Nanobody loops on a helical face of NimR

A site built mostly from helices is chemically awkward to bind. Helices use up most of their backbone hydrogen bonds internally, so a partner must fit among the side chains and find what few polar groups remain free. The site here, on the AraC/XylS-type helix-turn-helix domain of the Escherichia coli transcriptional regulator NimR, mixes aliphatic and aromatic side chains with glutamines and charged residues. A nanobody has to cover the greasy parts without burying the polar ones unpaired. All the structures and binding effects described here come from prediction, and none has been measured.

The target sequence is: PKIRTMVEMMAKGPVEWGALGQWAGFFAMSERNLARLIVKETGLSFRQWRQQLQLIMALQGLVKGDTVQKVAHTLGYDSTTAFITMFKKGLGQTPGRYIAR

The starting nanobody is: QVQLQESGGGLVQPGGSLRLSCAASGRTFSTLASGWFRQAPGKGREFVASIILLVNVADYTDSVKGRFTISRDNAKNTMYLQMNNLKPEDTATYYCARSNLVVNLDKSEGYNHWGQGTQVTVSS

Numbering is sequential along each chain and follows no antibody scheme. Mutations are always in the nanobody, and each mutant is built on and compared with the incumbent, the best design so far.

In the starting model, CDR1 sets Phe29 against the target's Glu41 and Leu32 against its Gln52 and Ile56, while Ser30 hydrogen bonds to the backbone of that Glu41. CDR2 lays Leu54, Val55 and Val57 across the target's Ile56, Leu59, Gln60 and Tyr98, and its Asp59 forms a salt bridge with the target's Arg101. In CDR3, Asn100 hydrogen bonds to the target's Thr42 backbone, and Leu101, Val102 and Val103 cover the target's Leu44, Gln52, Leu55, Ile56 and Gly90.

L54Y+V102H is predicted to be damaging. Both original side chains rest on the target's Ile56, and Val102 also meets its Leu55 and makes a backbone hydrogen bond to its Gln52. The mutant has no reliable pose, so its contacts cannot be read. Rings bearing polar groups may suit this aliphatic surface poorly, though either mutation could be responsible.

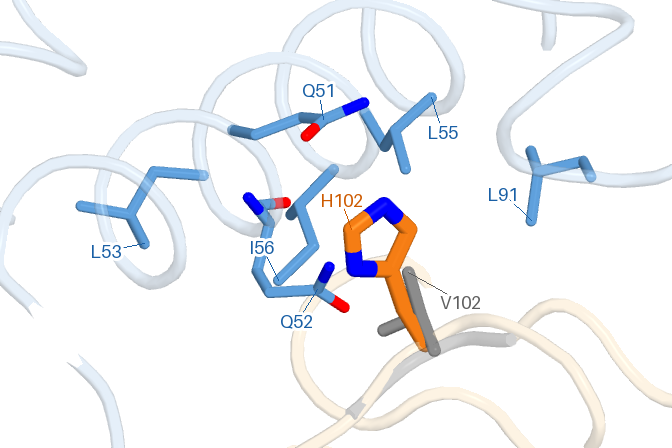
V102H, laid onto the earlier design's pose near the target's Gln52, Leu55 and Ile56, with the old side chain gray, the new one orange and target residues blue. Each close-up shows one of several predicted models, with close polar atoms joined by dashes; the text counts only contacts that most of the models share.

L54I+V57W scores below the starting design. In CDR2, Leu54 lies on the target's Ile56 and Val57 on its Tyr98, but the mutant cannot be placed with confidence. Both replacements are hydrophobic, which points to shape as a possible cause: isoleucine branches closer to the backbone than leucine, and tryptophan needs much more room than valine.

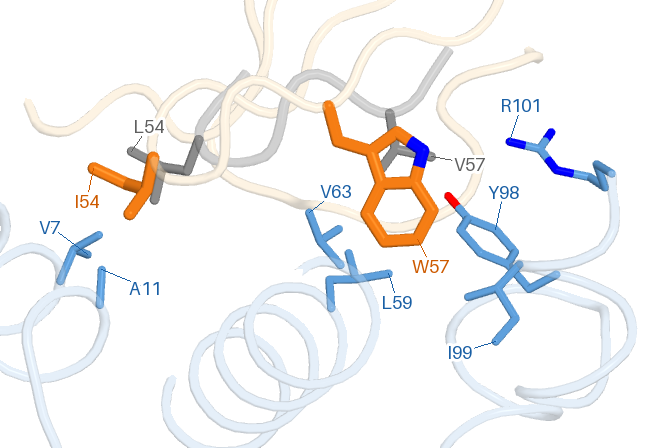
L54I and V57W, with target residues including Leu59, Val63 and Tyr98.

With D59L+N100D, predicted affinity falls, and the binding mode is again uncertain. Leucine cannot reproduce the salt bridge from Asp59 to the target's Arg101. Aspartate keeps the shape of Asn100 but lacks its donor group, so if the bond to the target's Thr42 backbone involves the carbonyl, a negative charge now faces an oxygen it cannot pair with.

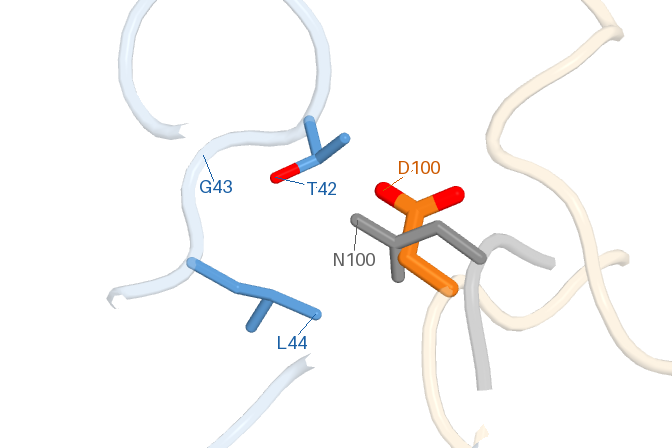
N100D beside the target's Thr42, Gly43 and Leu44.

L32S+V102A also scores below the incumbent. Leu32 and Val102 converge from CDR1 and CDR3 on the target's Gln52 and Ile56, and both are shortened here. No convincing pose emerges. A reasonable inference is that too little nonpolar surface remains to cover this part of the helix.

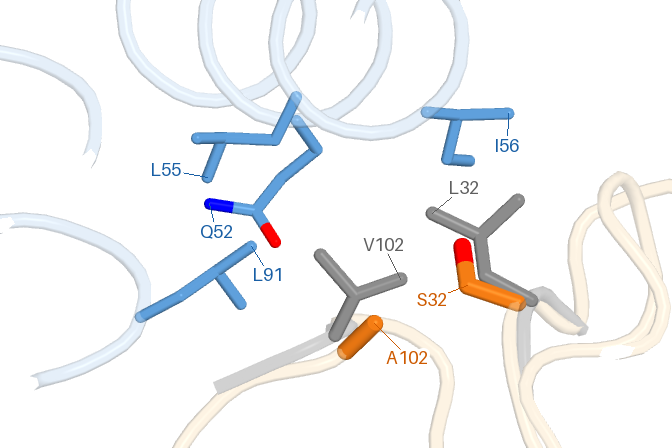
V102A and L32S, laid onto the earlier design's pose, with the target's Gln52, Leu55, Ile56 and Leu91.

S30A+N100A is predicted to be damaging, and leaves the pose unresolved. Ser30 and Asn100 hydrogen bond to the backbone of neighboring target residues, Glu41 and Thr42, where a helix ends. A methyl side chain can make no such bond. Because hydrogen bonds are directional, this pair may help fix the nanobody's orientation.

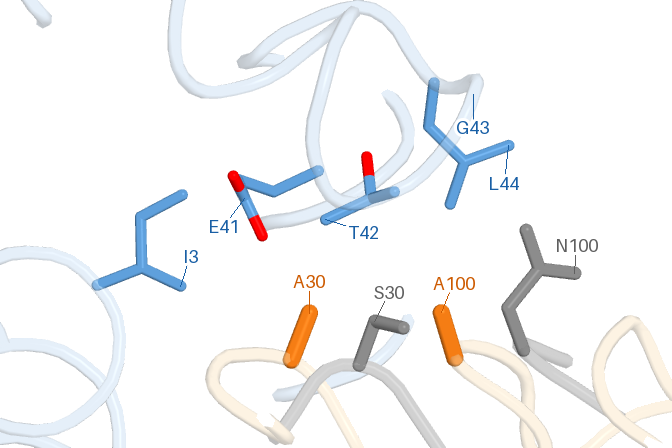
S30A and N100A near the target's Glu41, Thr42 and Leu44.

N104G raises predicted affinity sharply and becomes the incumbent. Neither asparagine nor glycine at this CDR3 position makes a lasting contact with the target, and Phe29 actually loses its packing against the target's Glu41, so the contacts do not explain the gain. Glycine allows backbone angles that other residues disfavor, and may let the preceding residues settle more comfortably. In the new model, Ser30 and Leu32 both reach the target's Trp49, while Asp59 only grazes its Arg101.

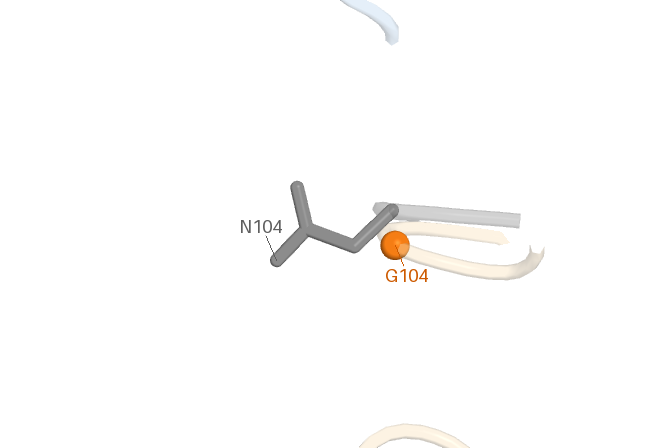
N104G, with no target residue near enough to be drawn.

S30N+D59P scores far below the new incumbent and yields no dependable pose. Ser30 fits against the target's Thr42 and Trp49 while bonding to its Glu41 backbone. Asparagine is polar too, but may be too long to keep that geometry. Proline at 59 replaces only a marginal contact, yet it removes a backbone NH and could distort the strand at the end of CDR2.

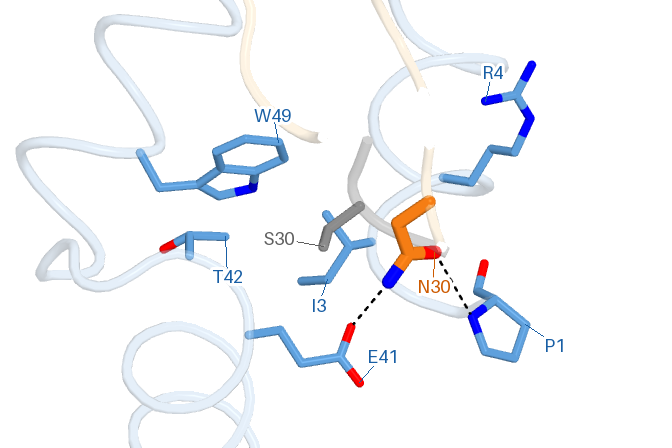
S30N among target residues including Glu41, Thr42 and Trp49.

For L32F+V102R, predicted affinity falls steeply. Leu32 sits among the target's Trp49, Gln52 and Ile56, and Val102 on its Leu55 and Ile56. With no trustworthy model of the mutant, the reason is conjecture: phenylalanine may crowd its site, and arginine brings a long, charged side chain to a nonpolar patch.

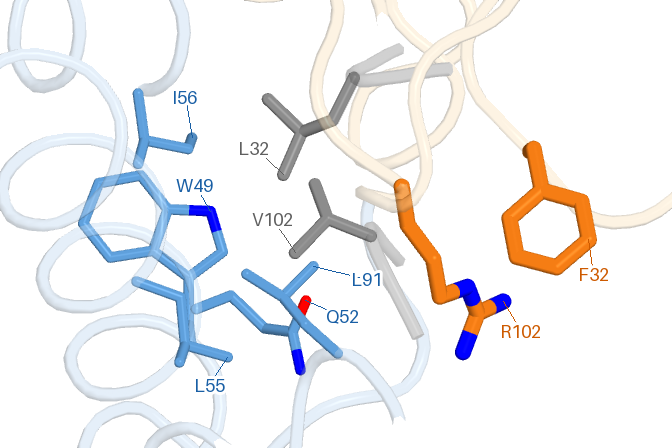
V102R and L32F with the target's Trp49, Gln52, Leu55 and Ile56.

S30N+L32K is predicted to be severely damaging, and its placement on the target is uncertain. Asparagine again replaces the compact Ser30, while lysine puts a charge where Leu32 meets the target's Trp49 and Ile56. Burying that charge would be costly, although the accompanying S30N prevents a clean attribution.

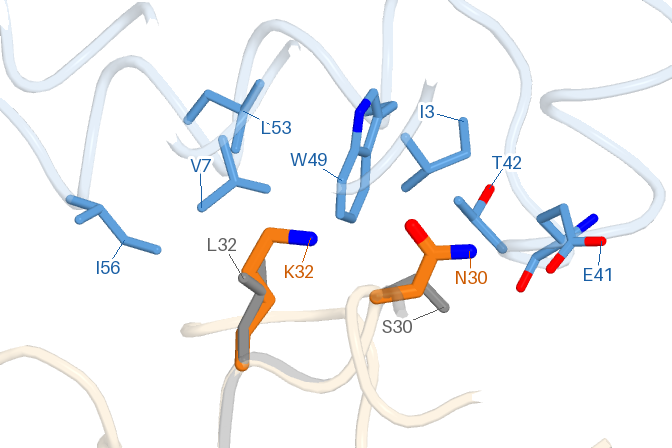
L32K and S30N, laid onto the earlier design's pose, near the target's Glu41, Thr42, Trp49 and Ile56.

D59A+N100I scores far below the incumbent, and the nanobody shifts on the target. Position 100 gives up its hydrogen bond to the target's Thr42 backbone and, as isoleucine, lies against its Val63. Position 59 trades a glancing contact with the target's Arg101 for one with its Arg4. Val55 picks up the target's Ile56, but Ser30 loses its Glu41 bond and Thr42 contact, and Leu32 leaves its Gln52. The new hydrophobic contacts apparently do not repay the loss of the polar anchors.

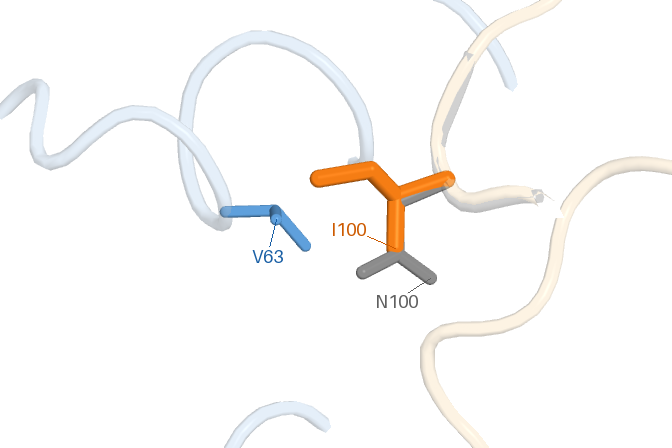
N100I beside the target's Val63, with the old binder laid onto the new pose.

F29P lowers predicted affinity. In the incumbent, this CDR1 phenylalanine only brushes the target's Ile3, Arg4 and Glu41, and proline keeps just a faint contact with Glu41. Further along the loop, Leu32 loses the target's Trp49. Removing the ring or constraining the backbone may thus disturb a neighbor, even though position 29 itself touches little.

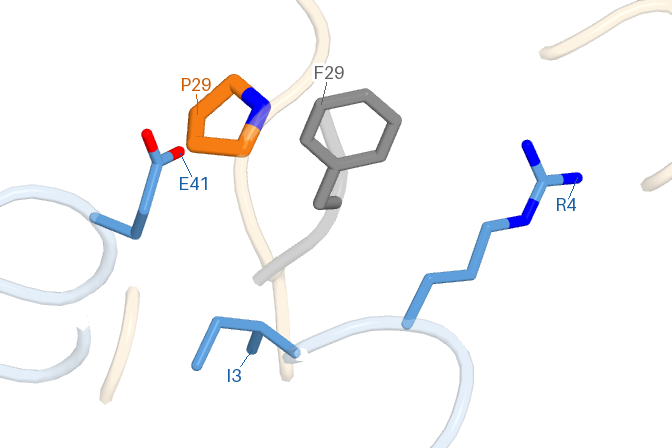
F29P with the target's Ile3, Arg4 and Glu41.

D59N+G110A is predicted to be advantageous, and both mutations are carried forward. Where Asp59 scarcely reached the target's Arg101, Asn59 forms a hydrogen bond with it. A neutral amide can both donate and accept, and is cheaper to desolvate than a carboxylate. Position 110 in CDR3 has no persistent contact before or after, but alanine might steady the loop, so the gain belongs to the pair.

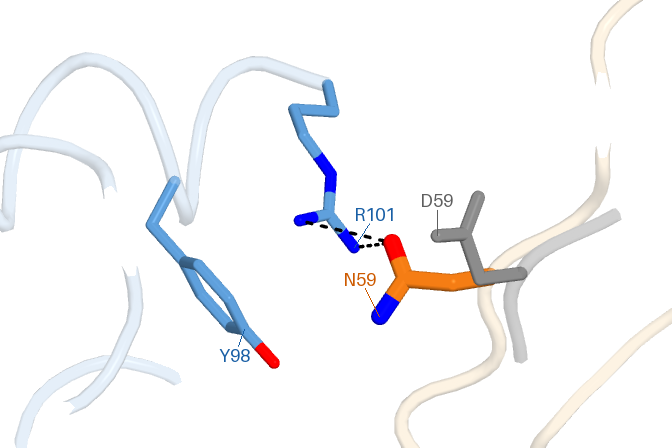
D59N beside the target's Tyr98 and Arg101.

With I52F+N100M, predicted affinity drops a long way. In CDR2, Ile52 lightly touches the target's Leu59 and Tyr98, whereas phenylalanine presses on its Ile56 and Leu59. Leu54 gains a backbone hydrogen bond to the target's Gln60, and Val55 and Val102 add packing on its Val63 and Gln52, respectively. Met100, however, merely leans on the target's Glu41 and Thr42, without asparagine's hydrogen bond, and Ser30 loses both its Glu41 bond and its packing on Thr42 and Trp49. Once more, added contact elsewhere seems not to compensate for losses at the helix end.

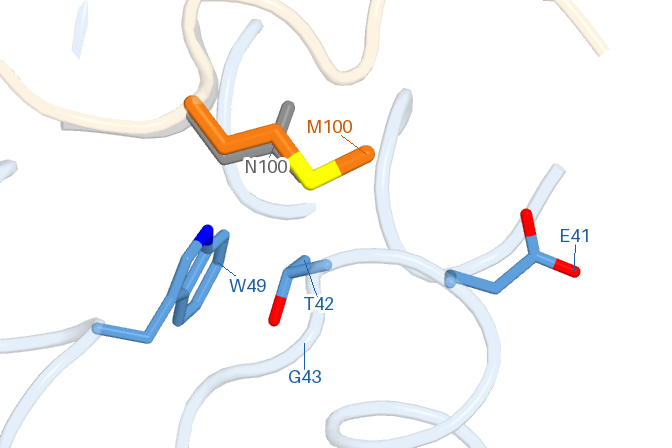
N100M with the target's Glu41, Thr42, Gly43 and Trp49.

A58T+V103T scores above the incumbent and replaces it. Threonine has nearly the shape of valine and keeps position 103 of CDR3 against the target's Gly90. In CDR2, Ala58 had a backbone hydrogen bond to the target's Arg101, which Thr58 only skims. These contacts do not account for the improvement. The hydroxyls may suit partly exposed positions, but neither mutation is tested alone.

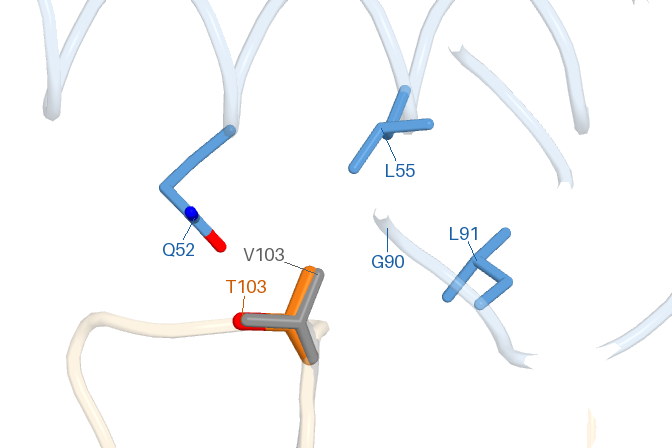
V103T near the target's Gln52, Leu55, Gly90 and Leu91.

F29V+T103L is predicted to be very damaging. Phe29 by now rests on the target's Pro1, Ile3 and Arg4, and valine exchanges these for a slight touch on its Glu41. Leu103 reaches beyond the target's Gly90 to its Leu55, Met86 and Leu91, and Asn100 gains its Trp49, yet Ser30 loses its Glu41 bond and Thr42 contact. The smaller residue may leave CDR1 unsupported, or the larger one may lever the nanobody out of position.

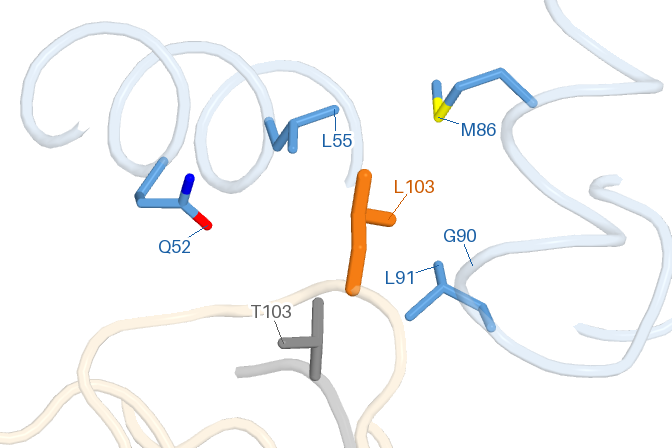
T103L among the target's Leu55, Met86, Gly90 and Leu91.

S30F scores far below the incumbent. The ring lies against the target's Ile3, Arg4, Val7 and Trp49, but the hydrogen bond to its Glu41 backbone is gone, and Leu32 loses contact with its Leu53. As a single mutation, this is the clearest evidence that a small polar residue suits position 30 better than a large hydrophobic one, consistent with the alanine and asparagine mutants.

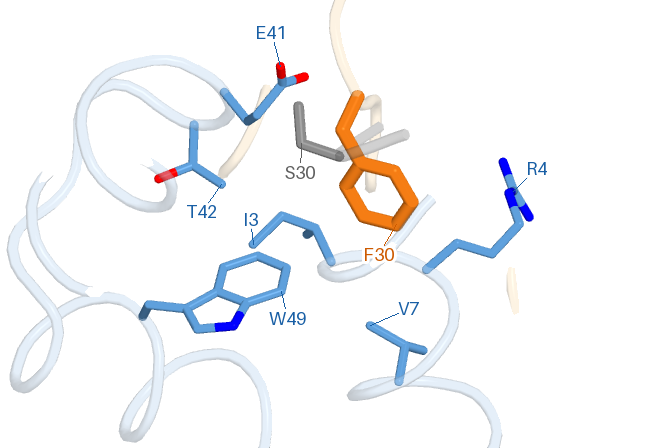
S30F with the target's Ile3, Arg4, Val7, Glu41, Thr42 and Trp49.

The best design overall carries A58T+D59N+V103T+N104G+G110A. It scores far above the start, and its interface is predicted with confidence.

Its sequence is: QVQLQESGGGLVQPGGSLRLSCAASGRTFSTLASGWFRQAPGKGREFVASIILLVNVTNYTDSVKGRFTISRDNAKNTMYLQMNNLKPEDTATYYCARSNLVTGLDKSEAYNHWGQGTQVTVSS

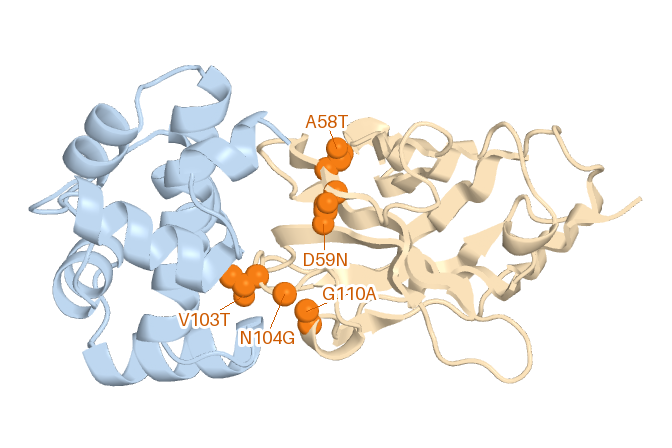
The final complex, with the target pale blue, the nanobody pale orange and side chains that differ from the start as orange spheres.

The predictions favor a binder that pairs with the target's backbone at Glu41 and Thr42, through serine at position 30 and asparagine at 100, and covers the adjacent surface with medium-sized aliphatic side chains. Leu32 spans the target's Val7, Trp49, Gln52, Leu53 and Ile56. Leu101 covers its Leu44 and Gln52, and Val102 its Leu55 and Ile56, with a backbone bond to Gln52. Around this core, Phe29 lies on the target's N-terminal residues, Val55 on its Leu59 and Gln60, Val57 on its Tyr98, and a compact threonine at 103 on its Gly90. Glycine is favored at 104 despite making no steady contact. The evidence for Thr58, Asn59 and Ala110 is less direct, and the bond from Asn59 to the target's Arg101 is not among the final model's main contacts.

The predictions disfavor proline at 29 and bulk at 30 and, with the caution that paired mutations require, charge or large changes of size at 32 and 102. Above all, they argue against trading the hydrogen bonds at the helix end for extra hydrophobic contact.